Let's begin with an arginine near the start of our target, a cytidine deaminase from Saliphagus. It sits in a helix, a positive charge in a site otherwise rich in acidic side chains, and that site extends from the helix across neighboring strands and loops.

Here is the target: MTDRQDLIEAAREIQTEAHVPYSEYRVGAAIETTDGEVYTGCNIENANYSNSLHAEEVAVGKAIADGNRDFSRIAVSSSRRDGVTPCGMCRQTLAEFCGEEFPVFCDADGEVEAYTLGELLPAAISEETLE

And here is our starting binder, an antibody Fv: VH: QVQLQQSGAELVKPGASVKLSCKASGYTFIRAFMYWVKQRPGQGLEWIGEIEILFRATNFNEKFKSKATLTVDKSSSTAYMQLSSLTSEDSAVYYCTRGGSRGYWGQGTLVTVSA VL: DIQMTQSPASLSVSVGETVTITCRASENIKKELAWYQQKQGKSPQLLVYAASSLKDGVPSRFSGSGSGTQYSLKINSLQSEDFGSYYCQHSRSTPWTFGGGTKLEIK

Predicted starting complex, target first:
Amino acid sequence: MTDRQDLIEAAREIQTEAHVPYSEYRVGAAIETTDGEVYTGCNIENANYSNSLHAEEVAVGKAIADGNRDFSRIAVSSSRRDGVTPCGMCRQTLAEFCGEEFPVFCDADGEVEAYTLGELLPAAISEETLE
Amino acid sequence: QVQLQQSGAELVKPGASVKLSCKASGYTFIRAFMYWVKQRPGQGLEWIGEIEILFRATNFNEKFKSKATLTVDKSSSTAYMQLSSLTSEDSAVYYCTRGGSRGYWGQGTLVTVSA
Amino acid sequence: DIQMTQSPASLSVSVGETVTITCRASENIKKELAWYQQKQGKSPQLLVYAASSLKDGVPSRFSGSGSGTQYSLKINSLQSEDFGSYYCQHSRSTPWTFGGGTKLEIK
Repeated sequence: MTDRQDLIEAAREIQTEAHVPYSEYRVGAAIETTDGEVYTGCNIENANYSNSLHAEEVAVGKAIADGNRDFSRIAVSSSRRDGVTPCGMCRQTLAEFCGEEFPVFCDADGEVEAYTLGELLPAAISEETLE
Repeated sequence: QVQLQQSGAELVKPGASVKLSCKASGYTFIRAFMYWVKQRPGQGLEWIGEIEILFRATNFNEKFKSKATLTVDKSSSTAYMQLSSLTSEDSAVYYCTRGGSRGYWGQGTLVTVSA
Repeated sequence: DIQMTQSPASLSVSVGETVTITCRASENIKKELAWYQQKQGKSPQLLVYAASSLKDGVPSRFSGSGSGTQYSLKINSLQSEDFGSYYCQHSRSTPWTFGGGTKLEIK
């Protein structure tokens, strides 16, 4: 099992690669597979604002494209170290592969806050609610 | 306001165990980690380890891995540290702390190990 | 493990003076460093986090700076309540370690 500090550090490091000319708000994410592989992503802003890519989705996208489907946890960090959590779209994307108990670690000024995916997405659309 | 209220001083014999408590209030307990720090009289500070409360995941300074056990009771917002096989080297003040930018510390618990 | 070397170990100074306490990390800690003040018989109190961010309520005469392996805490125009012990601590990786401390005494 990877030390959770190493996962958080990966999220902190990748945010330096973020493309954020409009907000200057850098976000990094690191997702771990059940095999212990780590995939990182950072946010990418564009002039249309509504189509910016989120760090979490970049990280998941890289992992999926490399053939992974099973994940153990995710860490997220911002340049303000403000305890940022995944956005609603990112939470729903994670829910396609991860259960309600999936750990989400958020970096908050040298502390780490822990959430389950389920509590971040309490009214999520699911197969049960679609019936 | 955040408070970390630690249990009272302990006078114990070598070879015994002691369980220290740290009751948190003023914030959402399961959101945070709890850290434990040792300070021997007139000396510096040593990080013992941490517990991530929601998932009960622990991580220790290797020096303390066989000495300390960290647990929590979520319903009472209380963290615990058990110290085993006590020796005179374990006589110290022990702090619980939330750490980081929030920087809140308990008042400390003095443990005195005396034959 | 990352080692923190703190200097000086003690200082004897007068109210109104300016002091600088330094910490050197054995490897790059990327500003993941805190400064604590501890008065005798009391728990440590956070002054600075993330190398340079002042905790709410801490007087502006305190300031932190540094990057990489070199960090400093500066106290301008010392007040009588500033005497006590000071510690740096990194949070870059586990285990977290503290500097050896600096005892700031009235001259």

Every structure and outcome you'll meet is a computational prediction, judged at the interface, and none is measured. Numbering is sequential along each chain. I call binder residues heavy or light; all others, including that arginine, R4, belong to the target. Each variant is built on the best design so far, the incumbent, and compared with it.

## Heavy R31->M

We start with heavy R31->M, and the predicted verdict against the incumbent is far worse. In CDR-H1, heavy R31 lies against E113 and Y115 on a target strand, hydrogen-bonds to the backbone of A114 and forms a salt bridge with E119. Methionine is long and flexible but uncharged, so it cannot make that bridge. The variant has no reliable docking, so blaming the lost charge is an inference. We keep arginine.

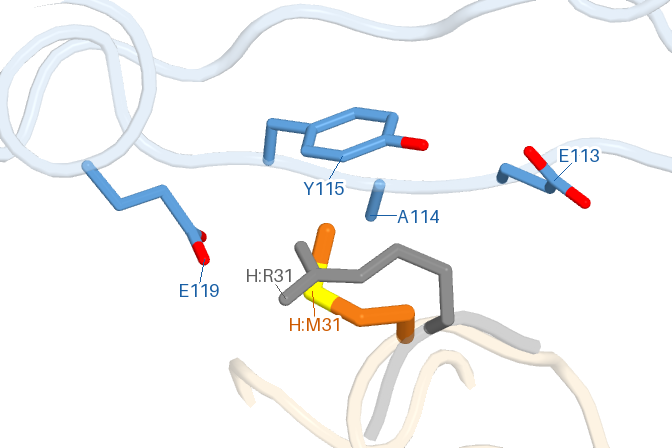
Heavy R31->M is laid onto the earlier pose beside target E113, A114, Y115 and E119, with the old side chain gray, the new one orange and target residues blue. Dashes in these pictures mark polar contacts in a single prediction; the text counts only contacts that most of the models share.

## Heavy F55->Y/N59->L

Next we model heavy F55->Y/N59->L, both in CDR-H2, and the pair appears to impair binding. Heavy F55 rests on a largely nonpolar patch formed by P103, F105, Y115 and T116, while heavy N59 only grazes D3. One swap adds a hydroxyl and the other removes a polar amide. The resulting pose is too uncertain to read, and we cannot say which is responsible. Neither is kept.

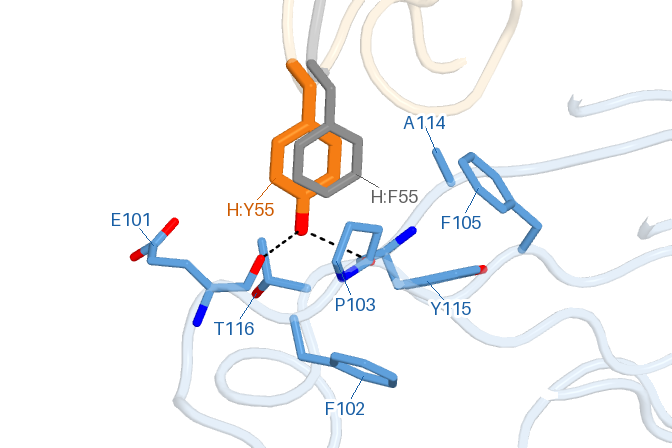
Heavy F55->Y is shown with target residues including P103, F105, Y115 and T116.

## Heavy R31->L

The predicted affinity with heavy R31->L trails the incumbent's by a wide margin. Again, no dependable pose emerges. Leucine, like methionine, offers a hydrocarbon surface for Y115 but no charge for E119. Together, these variants suggest that nonpolar contact alone is insufficient here, and arginine stays.

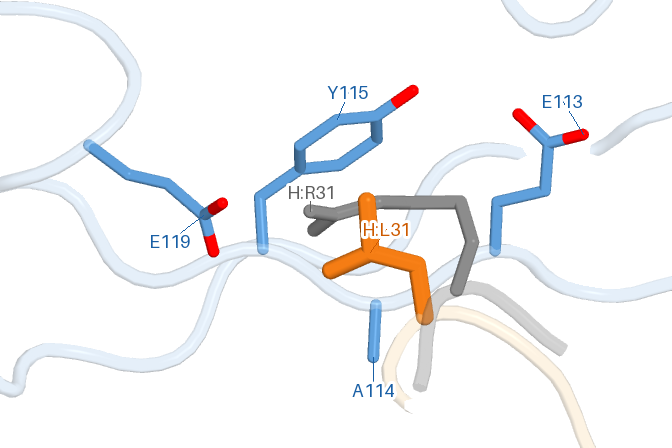
Heavy R31->L is laid onto the earlier pose beside target E113, A114, Y115 and E119.

## Heavy R98->N

The heavy R98->N variant is predicted to gain affinity. At the base of CDR-H3, the arginine leans on E111 and forms a salt bridge with it, whereas asparagine makes no lasting contact with the target. So the contacts don't explain the gain. Heavy R102 also pairs with E111, and perhaps two arginines crowd that spot. This variant becomes the incumbent.

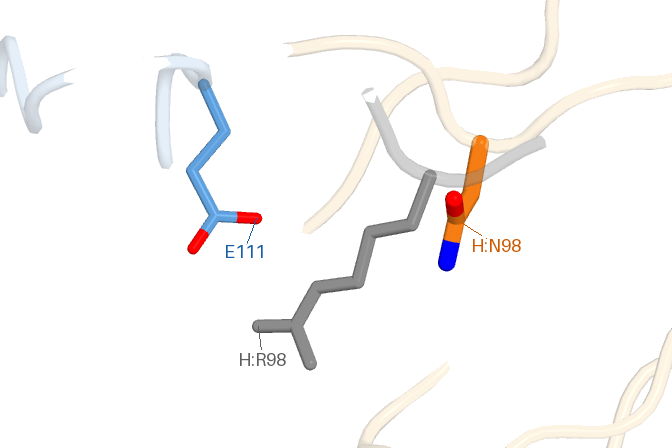
Heavy R98->N is shown with target E111.

## Heavy S101->R

With heavy S101->R, the computed association is favored over the incumbent's. This CDR-H3 serine hydrogen-bonds to the backbone of D109 and G110, in a target loop. Arginine extends along D109, G110 and E111, hydrogen-bonds to the backbone of A108 and D109, and adds a salt bridge with D109. It also approaches the like-charged R81, but its fit to this acidic stretch presumably outweighs the repulsion. We carry it forward.

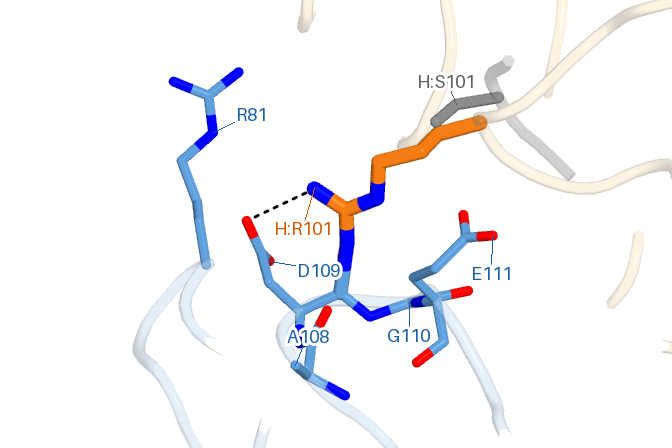
Heavy S101->R is shown with target R81, A108, D109, G110 and E111.

## Heavy R102->L and light T94->Y

According to the prediction, the heavy R102->L/light T94->Y variant binds better than the incumbent. In CDR-H3, leucine gives up the arginine's salt bridges with E111 and E113 and just brushes E111. In CDR-L3, threonine's hydrogen bond to D3 gives way to a tyrosine that lies against D3 and hydrogen-bonds to R4.

The neighbors adjust too. Heavy E52 leaves A114 and gains a salt bridge with R4, and heavy L54 reaches T116, while heavy F55 loses Y115 and light R92 loses its bridge to E9. Closer engagement of R4 may be the benefit, but we cannot credit either swap alone. Both enter the incumbent.

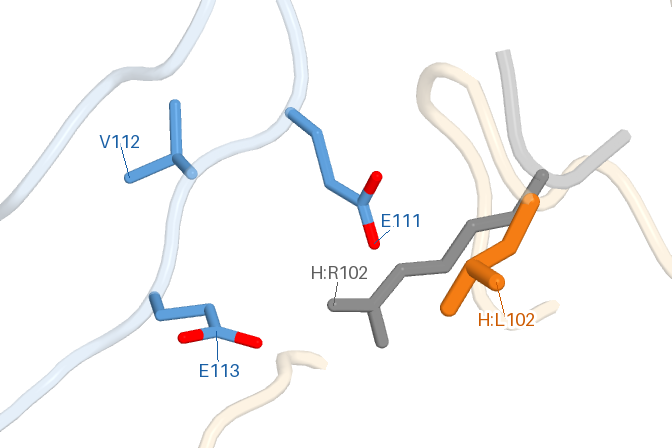
Heavy R102->L is shown with target E111, V112 and E113.

## Light S91->N

For light S91->N, the predicted verdict is roughly a tie. This CDR-L3 serine hydrogen-bonds through its backbone to Q5 on the target helix. Asparagine only skims Q5, and light R92 eases away from E9. These small losses apparently matter little, and the incumbent keeps its serine.

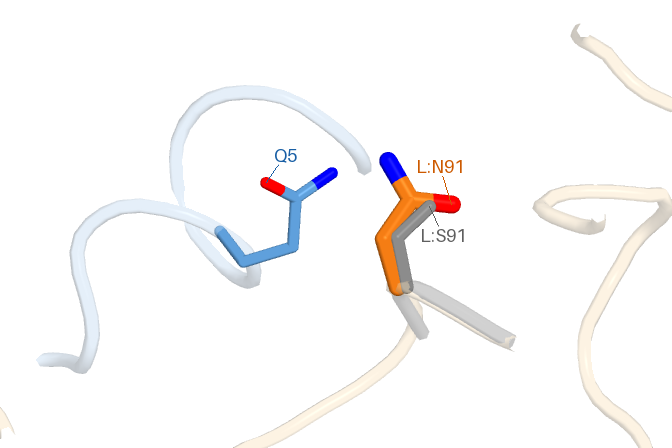
Light S91->N is shown with target Q5.

## Heavy A32->L and light Y94->T

Now we model heavy A32->L/light Y94->T, which appears to impair binding severely. Heavy A32, in CDR-H1, has no persistent target contact, while leucine there reaches E111. Light T94 regains its hydrogen bond to D3 but lacks tyrosine's bond to R4. Heavy E52 also loses R4, shifting toward A114, and heavy F33 loses F105. This variant alone cannot divide the blame, and we drop both swaps.

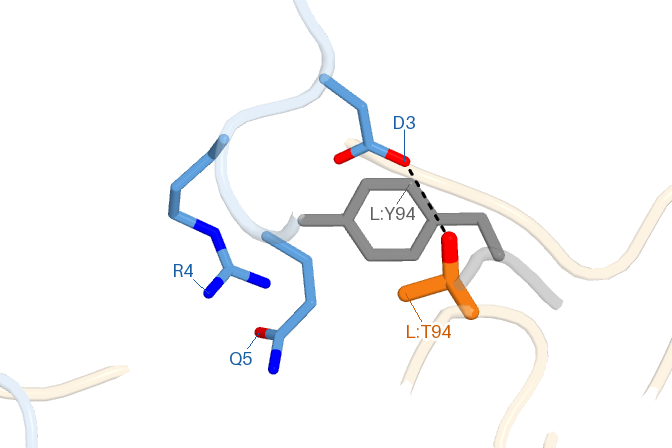
Light Y94->T is shown with target D3, R4 and Q5.

## Heavy F55->Q

The affinity expected from heavy F55->Q falls short of the incumbent's. Phenylalanine covers P103, F105 and T116. Glutamine trades that for a hydrogen bond to the backbone of E101, and heavy E52 sits less snugly against R4. A polar bond seems poor compensation for a ring on a nonpolar patch. That fits the earlier tyrosine variant too, although it carried a second swap. Phenylalanine stays.

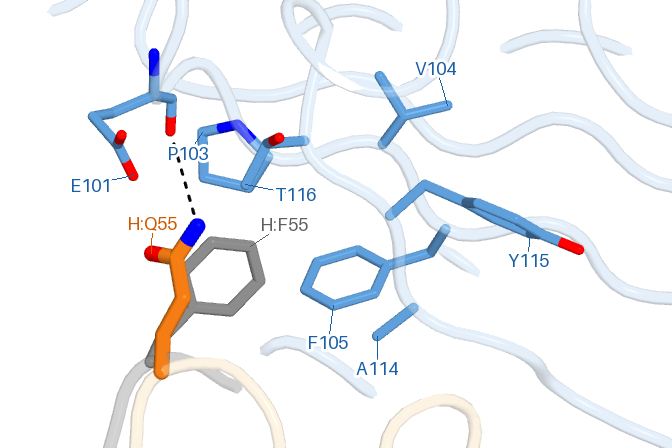
Heavy F55->Q is shown with target residues including E101, P103, F105 and T116.

## Heavy T28->P/A32->L

The heavy T28->P/A32->L variant loses a great deal of predicted affinity. Neither threonine nor proline at heavy 28 holds a target contact, though proline could stiffen CDR-H1. Heavy L32 again meets E111, and again heavy F33 loses F105 and heavy E52 loses R4. Suspicion falls on the shared leucine, and neither swap is kept.

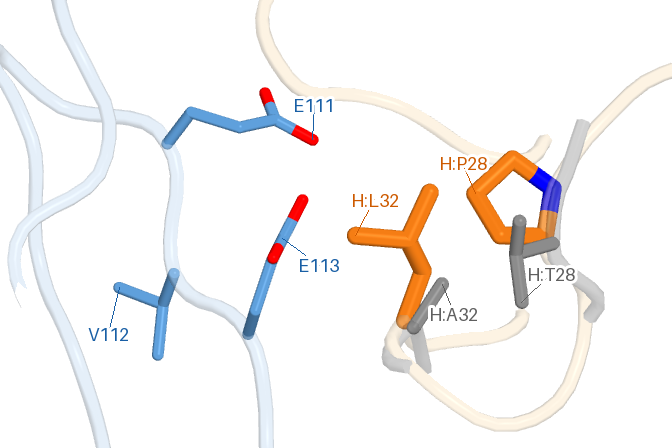
Heavy T28->P/A32->L is shown with target E111, V112 and E113.

## Heavy A32->L

With heavy A32->L alone, the modeled association is strongly disfavored relative to the incumbent's. Leucine makes only glancing contact with E111, V112 and E113, yet the same losses at F105 and R4 recur. Heavy F55 regains Y115 and light R92 its bridge to E9, without rescuing the result. So this swap is enough to cause a large drop, probably because its bulk displaces neighboring residues. We keep alanine.

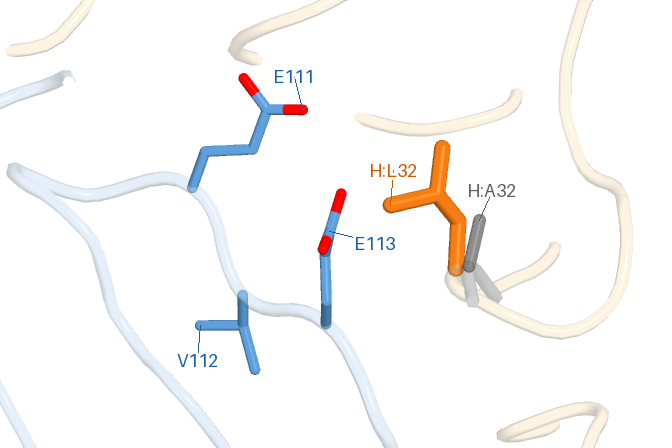
Heavy A32->L is shown with target E111, V112 and E113.

## Heavy N98->R

According to the prediction, heavy N98->R binds worse than the incumbent. Where asparagine has no stable contact, arginine restores the salt bridge with E111. Meanwhile heavy L54 loses T116, and light R92 switches its pairing from D6 to E9 and E13.

The contacts give no clear reason for the decline. Heavy 102 is now leucine, so crowding with an arginine there cannot explain both comparisons. Asparagine may simply suit the base of this loop better, and it stays.

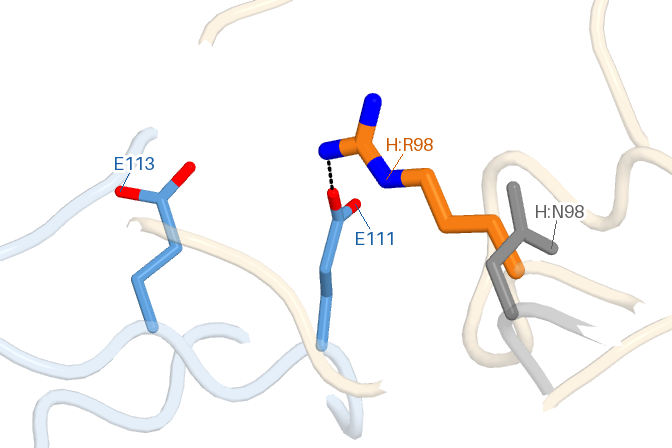
Heavy N98->R is shown with target E111 and E113.

## Heavy F33->A and light Y94->T

For heavy F33->A/light Y94->T, the computed result is about level with the incumbent. In CDR-H1, heavy F33 spans R4, F105 and V112, whereas alanine hardly reaches R4. Light T94 exchanges tyrosine's hydrogen bond to R4 for one to D3, and rests against Q5. Heavy E52 loses its bridge to R4, but heavy N59 picks up a hydrogen bond to D3 and heavy F55 regains Y115.

These gains may offset the losses, though we cannot separate the swaps. Notice that losing the heavy E52 bridge does not always bring a penalty. The incumbent stands.

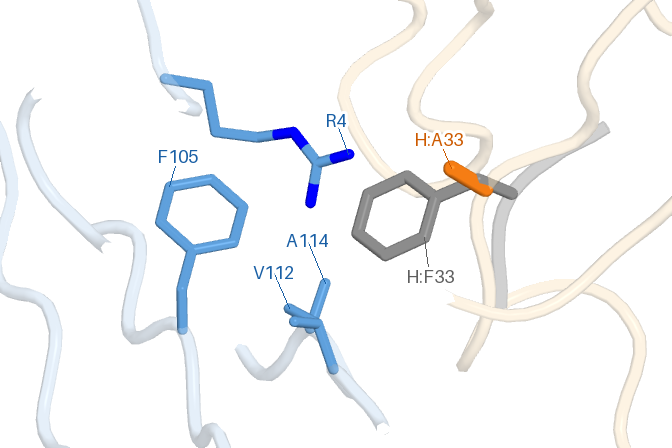
Heavy F33->A is shown with target R4, F105, V112 and A114.

## Light S53->N

Here we model light S53->N, and it appears to leave binding essentially unaffected. Neither side chain at this CDR-L2 position keeps in contact with the target, so exchanging small polar residues plausibly changes little. Serine remains.

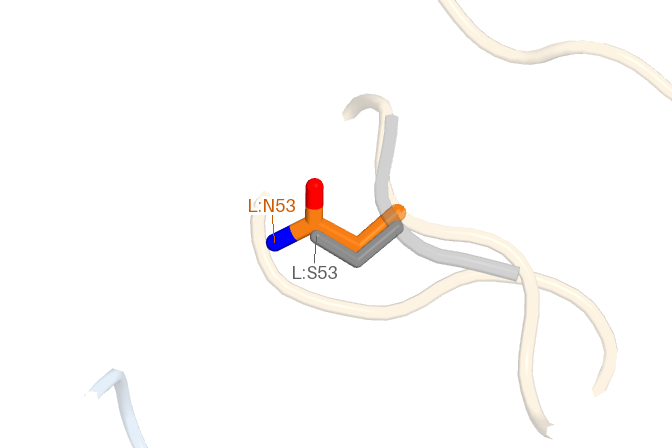
Light S53->N is shown with no target residue close enough to draw.

## Light Y94->E

The predicted affinity with light Y94->E lags far behind the incumbent's. You might expect glutamate to pair with R4, but it makes only faint contact. Tyrosine's contact with D3 and hydrogen bond to R4 disappear, as does the heavy E52 bridge. Tyrosine and threonine are both neutral, so the likely problem is a negative charge close to D3, where heavy E50 and E52 already surround R4. We keep tyrosine.

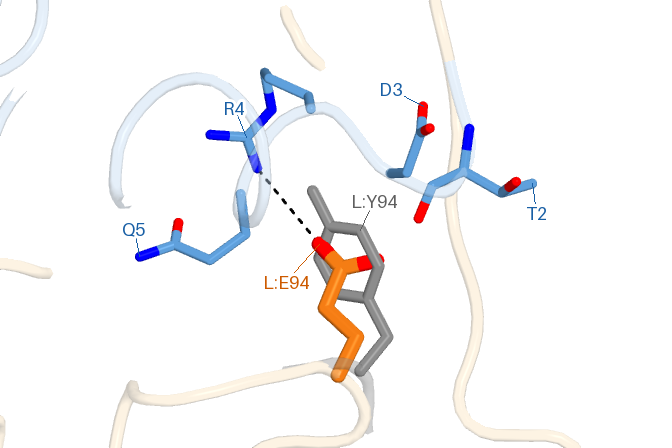
Light Y94->E is shown with target T2, D3, R4 and Q5.

## What this target asks of a binder

The best design carries heavy R98->N/S101->R/R102->L and light T94->Y. It has a confidently modeled interface and is predicted to bind far better than our starting point.

Here is its sequence: VH: QVQLQQSGAELVKPGASVKLSCKASGYTFIRAFMYWVKQRPGQGLEWIGEIEILFRATNFNEKFKSKATLTVDKSSSTAYMQLSSLTSEDSAVYYCTNGGRLGYWGQGTLVTVSA VL: DIQMTQSPASLSVSVGETVTITCRASENIKKELAWYQQKQGKSPQLLVYAASSLKDGVPSRFSGSGSGTQYSLKINSLQSEDFGSYYCQHSRSYPWTFGGGTKLEIK

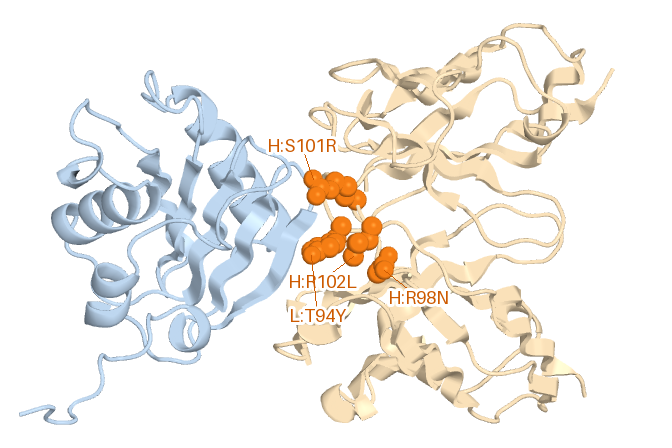
The whole final complex is shown with the target pale blue, the binder pale orange and side chains that differ from the start as orange spheres.

Along the target's acidic strand and loop, the predictions favor well-placed arginines: heavy R31 toward E119, and heavy R101, which now pairs with E111. On the nonpolar patch around P103 and F105, they favor phenylalanine at heavy 55, with heavy L54 alongside.

At the helix, heavy E50 and E52 pair with R4, and light Y94 offers it a neutral hydrogen-bonding partner. Light K30, E32 and R92 complement E13, R12 and D6, respectively, though no variant tests those pairs. Heavy F33 looks negotiable, at least with threonine at light 94, and light 53 and 91 tolerate asparagine.

The predictions argue against nonpolar replacements at heavy 31, bulk at heavy 32, glutamine at heavy 55 and an acid at light 94. They also prefer asparagine to arginine at heavy 98, so even on this acidic surface, a salt bridge helps only in the right setting.